Minibinder substitutions against a C_GCAxxG_C_C family protein from Bacillota

Target sequence: MTYGEKARELKDTLNCGQSVVVALDELTGLDESTAKALSTGLGGGLRCGEACGAYCGAVLALGLTVGKDGMGKPGGPVAEAVKAFSDEFKEKFGAIRCEDLLGKSGGDHSVCYDFCAWCADKAAEVIGK

Starting design: GRELRRVLREARRIAKELPRRIRRMVLEIIRNAERDLREYERTGDEGYLDYTGARINIIVFLAKEHGDPKHNKTLRRMKKEARKYMQ

Computed backbone of the complex, before any changes:
């Protein structure tokens, strides 16, 4: 089962952000309870139609992995990772705002499963295991 | 080390074949990774190897998304080499 397949399955019972963050738990080291709590506010585009919850969940996972720091380092690679991920999400789906993404789909909410799957798979690729 | 510098040289070769926008981004990431390796060599701080490896993963991601699939075996090798140095 790929991370994207796991996120798609989790979407049946969790919101978009939770689905992505929980799908990536083995990479981030979060326990499931913490992952759900951390991400529960991300659904419905931050509850107000703004940034896609799946996209935001992936950004959190990137921070927890790529964003780990050691003493004395210059700025870490998180900004580059998030920018690359964000640019590819926008290229693939045309927007970041939940409201805009749903507008492009004609109101078809099943596309949120696709966002979850893509975000989990591509975040895992950026993390590199 | 020397292995990661070899990976970054290979990344530069692959980057030349990428579309201009992606090539510029990848080249900047490569420069940042080279800086990290110099800091590792200067300080001994292994955290800079984590940064180098993470940047190589980003480079590989972009090259797979935008590049010629003929490089995919090389890209997998580059990611595997980088992983040896990540904590």
């Amino acid at each position: 089962m790929t991370y994207g397949e796991k996120a798609r399955e989790l979407k049946d019972t969790l919101n978009c952000g939770q689905s992505v963050v929980v799908a990536l738990d083995e990479l981030t080291g979060l326990d499931e309870s913490t992952a759900k709590a951390l991400s529960t506010g991300l659904g419905g585009g931050l509850r107000c139609g703004e940034a896609c919850g799946a996209y935001c969940g992936a950004v959190l996972a990137l921070g927890l992995t790529v964003g780990k720091d050691g003493m004395g380092k210059p700025g870490g690679p998180v900004a580059e990772a998030v920018k690359a991920f964000s640019d590819e999400f926008k290229e693939k789906f045309g927007a970041i705002r939940c409201e805009d993404l749903l507008g492009k789909s004609g109101g078809d909410h099943s596309v949120c499963y696709d966002f979850c799957a893509w975000c989990a798979d591509k975040a895992a690729e950026v993390i590199g295991k | 080390g020397r292995e990661l510098r070899r990976v970054l040289r290979e990344a530069r070769r692959i980057a030349k074949e990428l579309p201009r926008r992606i090539r510029r981004m990848v080249l900047e990431i490569i420069r940042n990774a080279e800086r990290d390796l110099r800091e590792y060599e200067r300080t001994g701080d292994e955290g800079y190897l984590d940064y180098t490896g993470a940047r190589i993963n980003i480079i590989v991601f972009l090259a797979k998304e935008h590049g010629d699939p003929k490089h995919n075996k090389t890209l997998r090798r580059m990611k595997k080499e980088a992983r040896k140095y990540m904590q």

All structures and binding outcomes here are computed, not measured.

Trial 1. With Tyr51→Asp, Phe61→Lys, Leu62→Met and Arg83→Tyr, the binder is predicted to perform far worse than the starting design, our initial working design. No reliable pose emerges. Phe61, on binder helix 3, had packed against target Ala84, Glu88, Lys122 and Val126. Lysine may cover this partly nonpolar patch poorly, though the other substitutions could contribute.

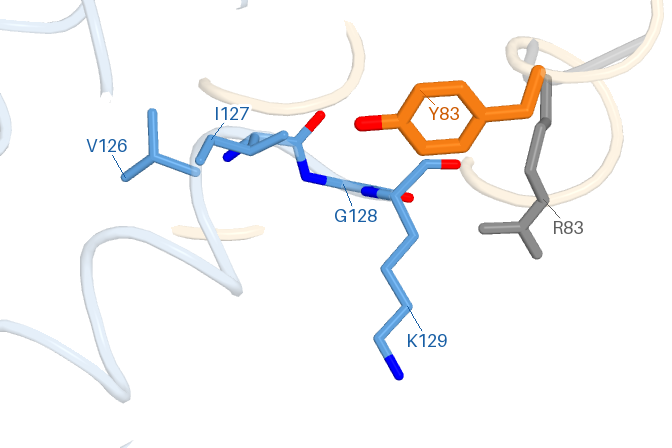
Arg83→Tyr overlaid on the earlier pose near target Gly128 and Lys129, with the old side chain gray, the new one orange and target residues blue. These views use one predicted model apiece and draw its polar contacts as dashes; only those that persist from model to model count as bonds in the text.

Trial 2. The variant carrying Tyr51→Trp, Leu62→Met and Arg83→Met is predicted to associate far less readily than the working design. Its placement is uncertain. Tyr51 had hydrogen-bonded to target Asp69 and rested on target Pro77, and tryptophan adds bulk while removing the hydroxyl. Leu62→Met recurs from trial 1, so disturbed packing on target Ala84 is another suspect.

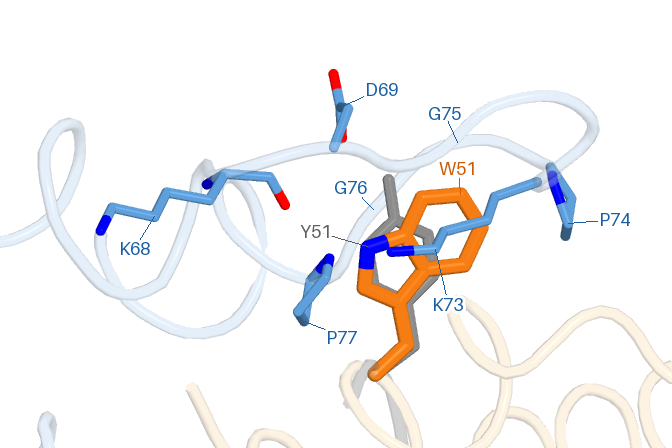
Tyr51→Trp overlaid on the earlier pose near target Asp69 and Pro77.

Trial 3. If Arg35→Ser and Ile58→Ala are tested, the variant should come out far behind the working design. No convincing complex forms. Arg35 only grazed target Gly75, whereas Ile58 packed against target Glu80 and Ala81. A gap left by the smaller alanine seems the likelier cause.

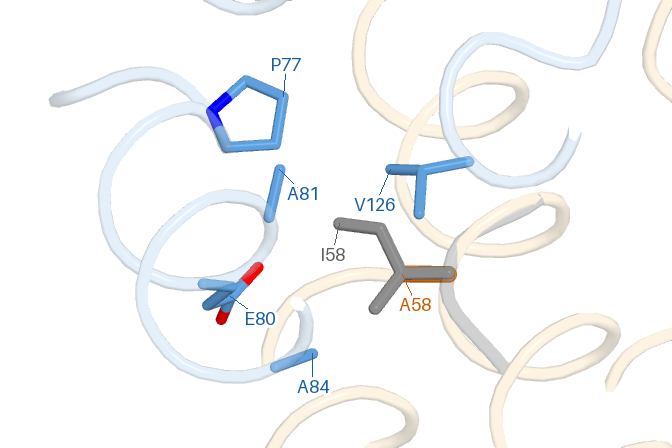
Ile58→Ala overlaid on the earlier pose near target Glu80 and Ala81.

Trial 4. The Phe61→Tyr, Leu62→Glu and Lys79→Arg form is predicted to perform far worse than the working design. It has no dependable pose. Glutamate would put a charge where leucine covered target Ala84, and tyrosine adds a hydroxyl that may be hard to accommodate. Lys79's packing on target Gly128 could also be disturbed.

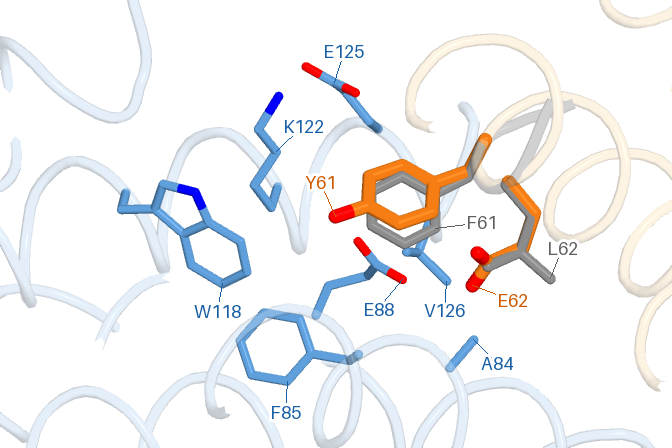
Phe61→Tyr and Leu62→Glu overlaid on the earlier pose near target Ala84, Glu88 and Val126.

Trial 5. With Tyr48→Glu, Asn57→His and Phe61→Tyr, modelled association is far weaker than for the working design. The pose is again unresolved. Tyr48 had no lasting target contact, but Asn57 hydrogen-bonded to the backbone of target Ile127. Histidine may miss that geometry, and the repeated Phe61→Tyr remains suspect.

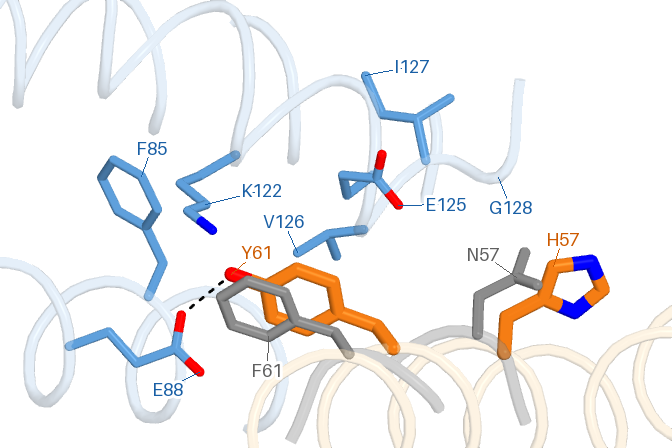
Phe61→Tyr and Asn57→His near target Glu88, Val126 and Ile127.

Trial 6. A binder with Asn32→Arg, Asn57→Ile and His66→Asn is expected to fall far behind the working design. It cannot be placed reliably. The original side chains hydrogen-bonded to target Glu80, Ile127 and Glu88, respectively. Isoleucine cannot make such a bond, and the other replacements change the reach of their polar groups.

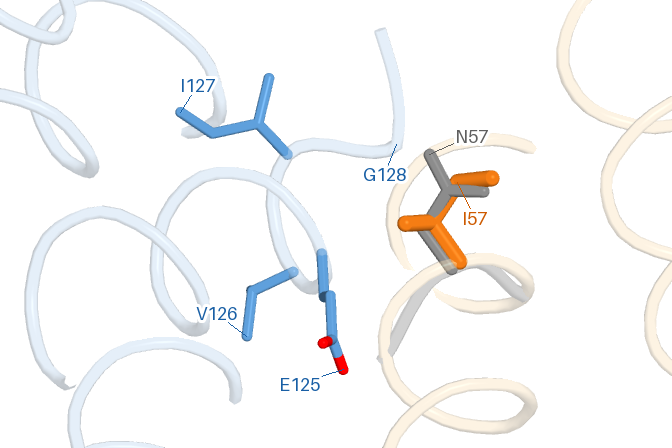
Asn57→Ile overlaid on the earlier pose near target Ile127 and Gly128.

Trial 7. The Arg21→Lys, Gly47→Asp and Tyr51→Asp form is predicted to perform better than the working design, and replaces it. Asp51 keeps the packing on target Pro77 and trades a hydrogen bond to target Asp69 for a salt bridge with target Lys73. That attraction may outweigh both new aspartates lying near target Asp69, and the loss of Arg21's salt bridge to target Glu91. Tyr51→Asp also appeared in trial 1, so its companions there probably caused that setback.

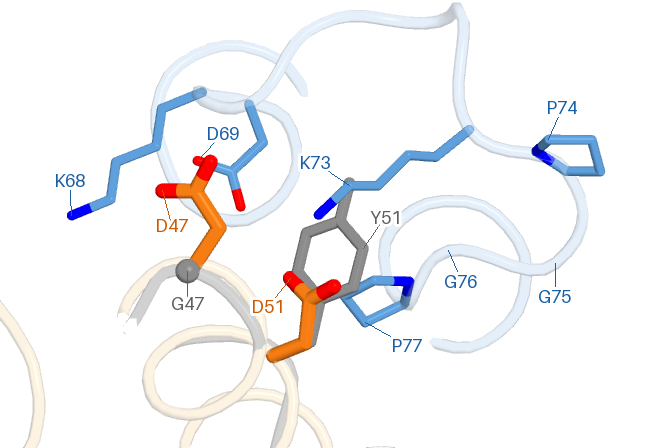
Tyr51→Asp and Gly47→Asp near target Asp69, Lys73 and Pro77.

Trial 8. With Gly1→Leu and Met25→Gln, the binder is predicted to associate more readily than the working design, and both substitutions carry forward. Position 1 makes no steady contact either way. On binder helix 2, Met25 packed against target Lys83 and Ala84, while Gln25 only brushes them and target Asp87. The contacts do not clearly explain the gain.

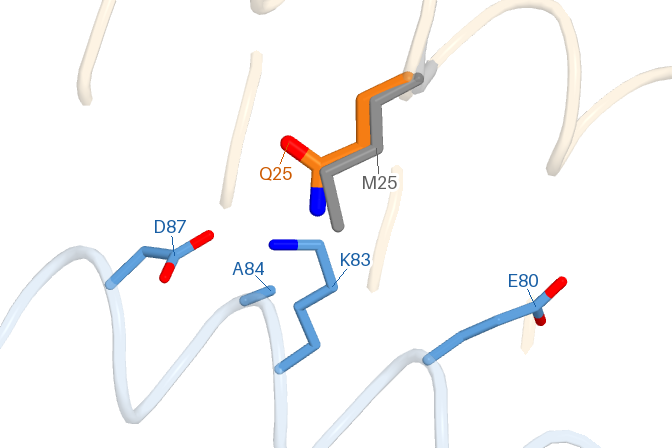
Met25→Gln near target Lys83, Ala84 and Asp87.

Trial 9. If Asp47→Glu, Asn57→Phe and Lys79→Leu are tested, the variant should trail the working design by a wide margin. The pose shifts. Asp47 had by now paired with target Lys68 and Lys73, but Glu47 keeps only Lys73. Phe57 rests on target Gly128 and Leu79 loses contact, removing hydrogen bonds to the backbone of target Ile127 and Glu125. This end of the target helix seems to favor polar partners.

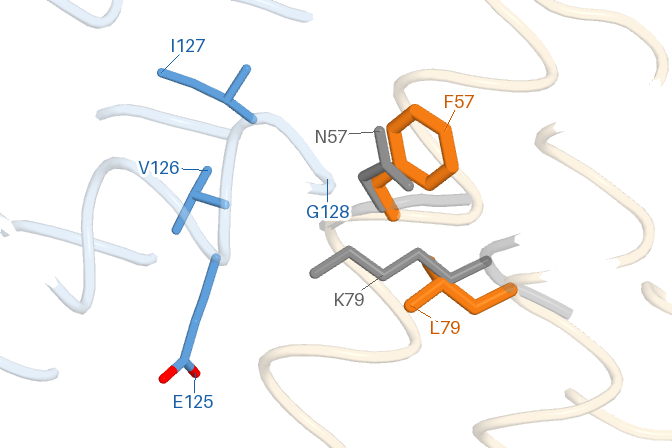
Asn57→Phe and Lys79→Leu near target Glu125, Ile127 and Gly128.

Trial 10. The Asp45→Asn and His66→Phe form has a far worse predicted performance than the working design. No trustworthy pose remains. Asparagine removes the charge with which loop residue Asp45 paired with target Lys73, and phenylalanine cannot replace His66's hydrogen bond to target Glu88. Either loss could be responsible.

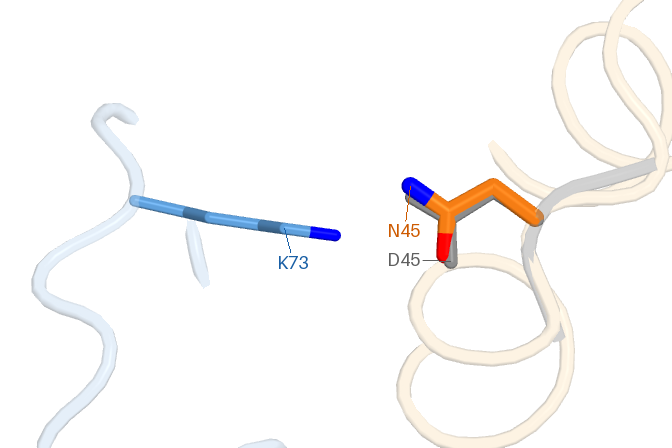
Asp45→Asn overlaid on the earlier pose near target Lys73.

Trial 11. The variant with Ala54→Val, Glu65→Arg, Asn72→Asp and Met86→Arg is predicted to associate more readily, and becomes the working design. Val54 extends the packing on target Pro77 to target Val66. Arg65 removes a negative charge near target Glu88 and Glu125, although a salt bridge with target Lys122 gives way to a like-charge pairing.

Near the binder's C-terminus, Met86 only skimmed target Ile127, whereas Arg86 hydrogen-bonds to the backbone of target Thr65 and Ile127 and lies against target Lys129. Asp72 makes no steady contact. Elsewhere, Asp50 and Asp51 gain salt bridges with target Lys68, and Asn57 also bonds to the backbone of target Val126. No single substitution can take the credit.

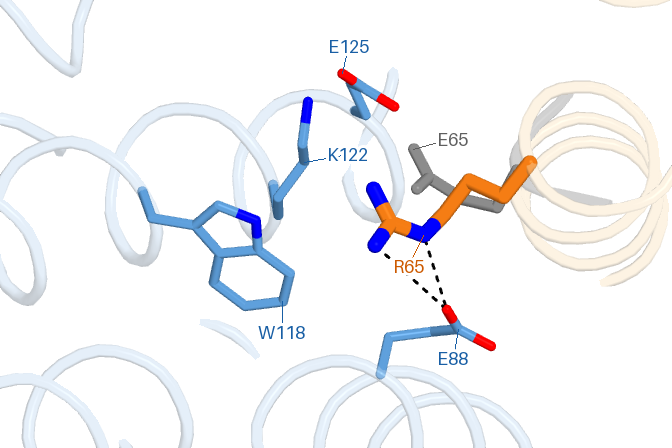
Glu65→Arg near target Glu88, Lys122 and Glu125.

Trial 12. A binder with Gln25→Met, Ile29→Val, Arg83→Pro and Arg86→Tyr is expected to finish far behind the working design. Its position on the target is uncertain. Proline may disrupt binder helix 4 where Arg83 packed on target Lys129, and tyrosine may not reproduce Arg86's backbone bonding. Valine also shortens the side chain resting on target Glu80.

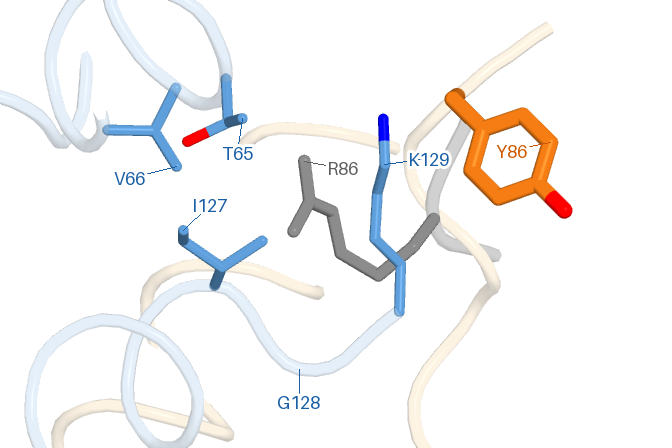
Arg86→Tyr overlaid on the earlier pose near target Thr65, Ile127 and Lys129.

Trial 13. The Ile29→His and Phe61→Asp form is predicted to perform far worse than the working design. The binder adopts a different pose, with neither new residue in steady contact. Ile29's packing on target Glu80 and Phe61's broad footprint are gone. Aspartate probably suits the original site poorly, being small and charged like nearby target Glu88 and Glu125.

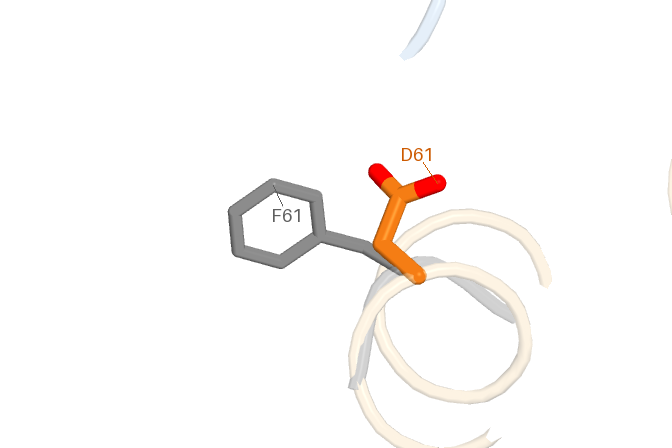
Phe61→Asp, with the earlier binder overlaid on the variant's pose.

Trial 14. With Val54→Ala, Leu62→Trp and Arg86→Tyr, the binder is predicted to associate less readily than the working design. Ala54 still packs on target Val66 and Pro77, so that contact does not require valine. Trp62 reaches beyond target Ala84 to Asp87. Tyr86 adds packing on target Val66 and keeps the backbone bond to target Ile127, but loses the one to target Thr65. Asp51's salt bridge to target Lys68 and His66's hydrogen bond to target Glu88 also disappear. The extra aromatic packing apparently does not compensate.

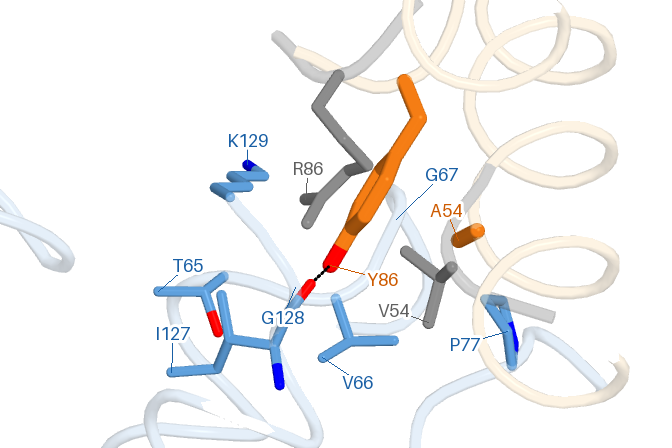
Arg86→Tyr and Val54→Ala near target Thr65, Val66, Pro77 and Ile127.

Trial 15. If Gln25→Ile, Lys64→Arg and Arg65→Met are tested, the variant should land far behind the working design. The pose changes, and none of these positions holds a steady contact. Gln25 and Lys64 were peripheral, while Arg65 lay against target Glu88. Losing its positive charge may matter, though the cause is not isolated.

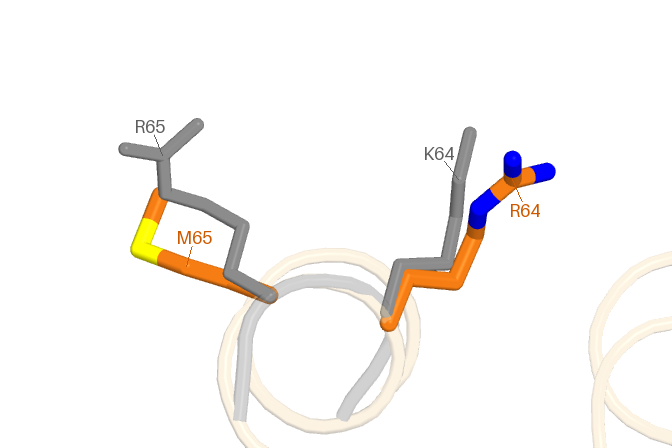
Arg65→Met and Lys64→Arg, with the earlier binder overlaid on the variant's pose.

Trial 16. The Val54→Leu and Asn57→Ile form is predicted to perform far worse than the working design. Leu54 retains the packing on target Val66 and Pro77. Ile57 lies against target Gly128, without Asn57's hydrogen bonds to the backbone of target Val126 and Ile127. Lys79's bond to target Glu125 and Asp51's salt bridge to target Lys68 also go. Losing the amide at 57 is a plausible cause, consistent with trials 5, 6 and 9.

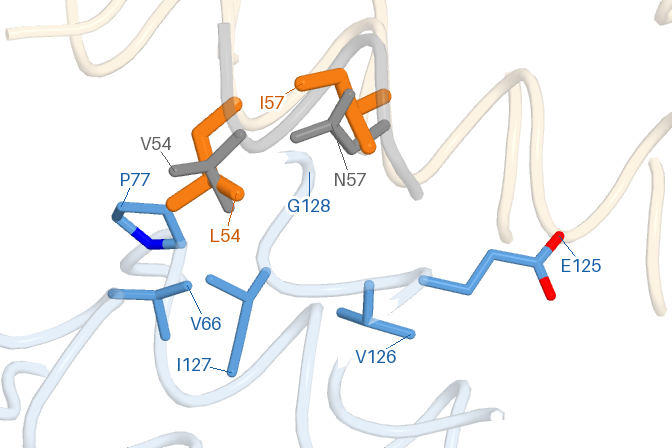
Asn57→Ile and Val54→Leu near target Val66, Pro77, Val126 and Ile127.

The best design overall comes from trial 11 and includes the substitutions from trials 7 and 8. It has a confidently modelled interface and is predicted to bind far better than the start.

Final design: LRELRRVLREARRIAKELPRKIRRQVLEIIRNAERDLREYERTGDEDYLDDTGVRINIIVFLAKRHGDPKHDKTLRRMKKEARKYRQ

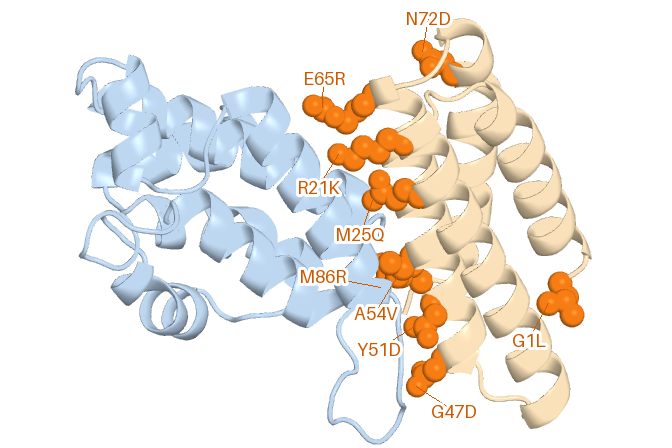
The final complex, with the target pale blue, the binder pale orange and side chains that differ from the start as orange spheres.

The predictions favor a binder whose helix 3 carries a nonpolar core, with Val54 on target Val66 and Pro77, Ile58 on target Glu80 and Ala81, Leu62 on target Ala84, and Phe61 spanning target Ala84 to Val126. Around it, they favor hydrogen-bond donors for the target backbone: Asn57 for Val126 and Ile127, Lys79 for Glu125, and Arg86 for Thr65 and Ile127.

Charged target patches appear to want complementary partners. Binder aspartates 47, 50 and 51 face the target loop bearing Lys68 and Lys73. Binder Asn32 and Arg55 engage target Glu80, and binder Arg65 and His66 meet target Glu88.

The predictions argue against charge at binder positions 61 and 62, a hydroxyl on Phe61, shrinking Ile58, and replacing Asn57, His66 or Arg86 with hydrophobic or larger aromatic side chains. Because every trial combines substitutions, these preferences remain inferences.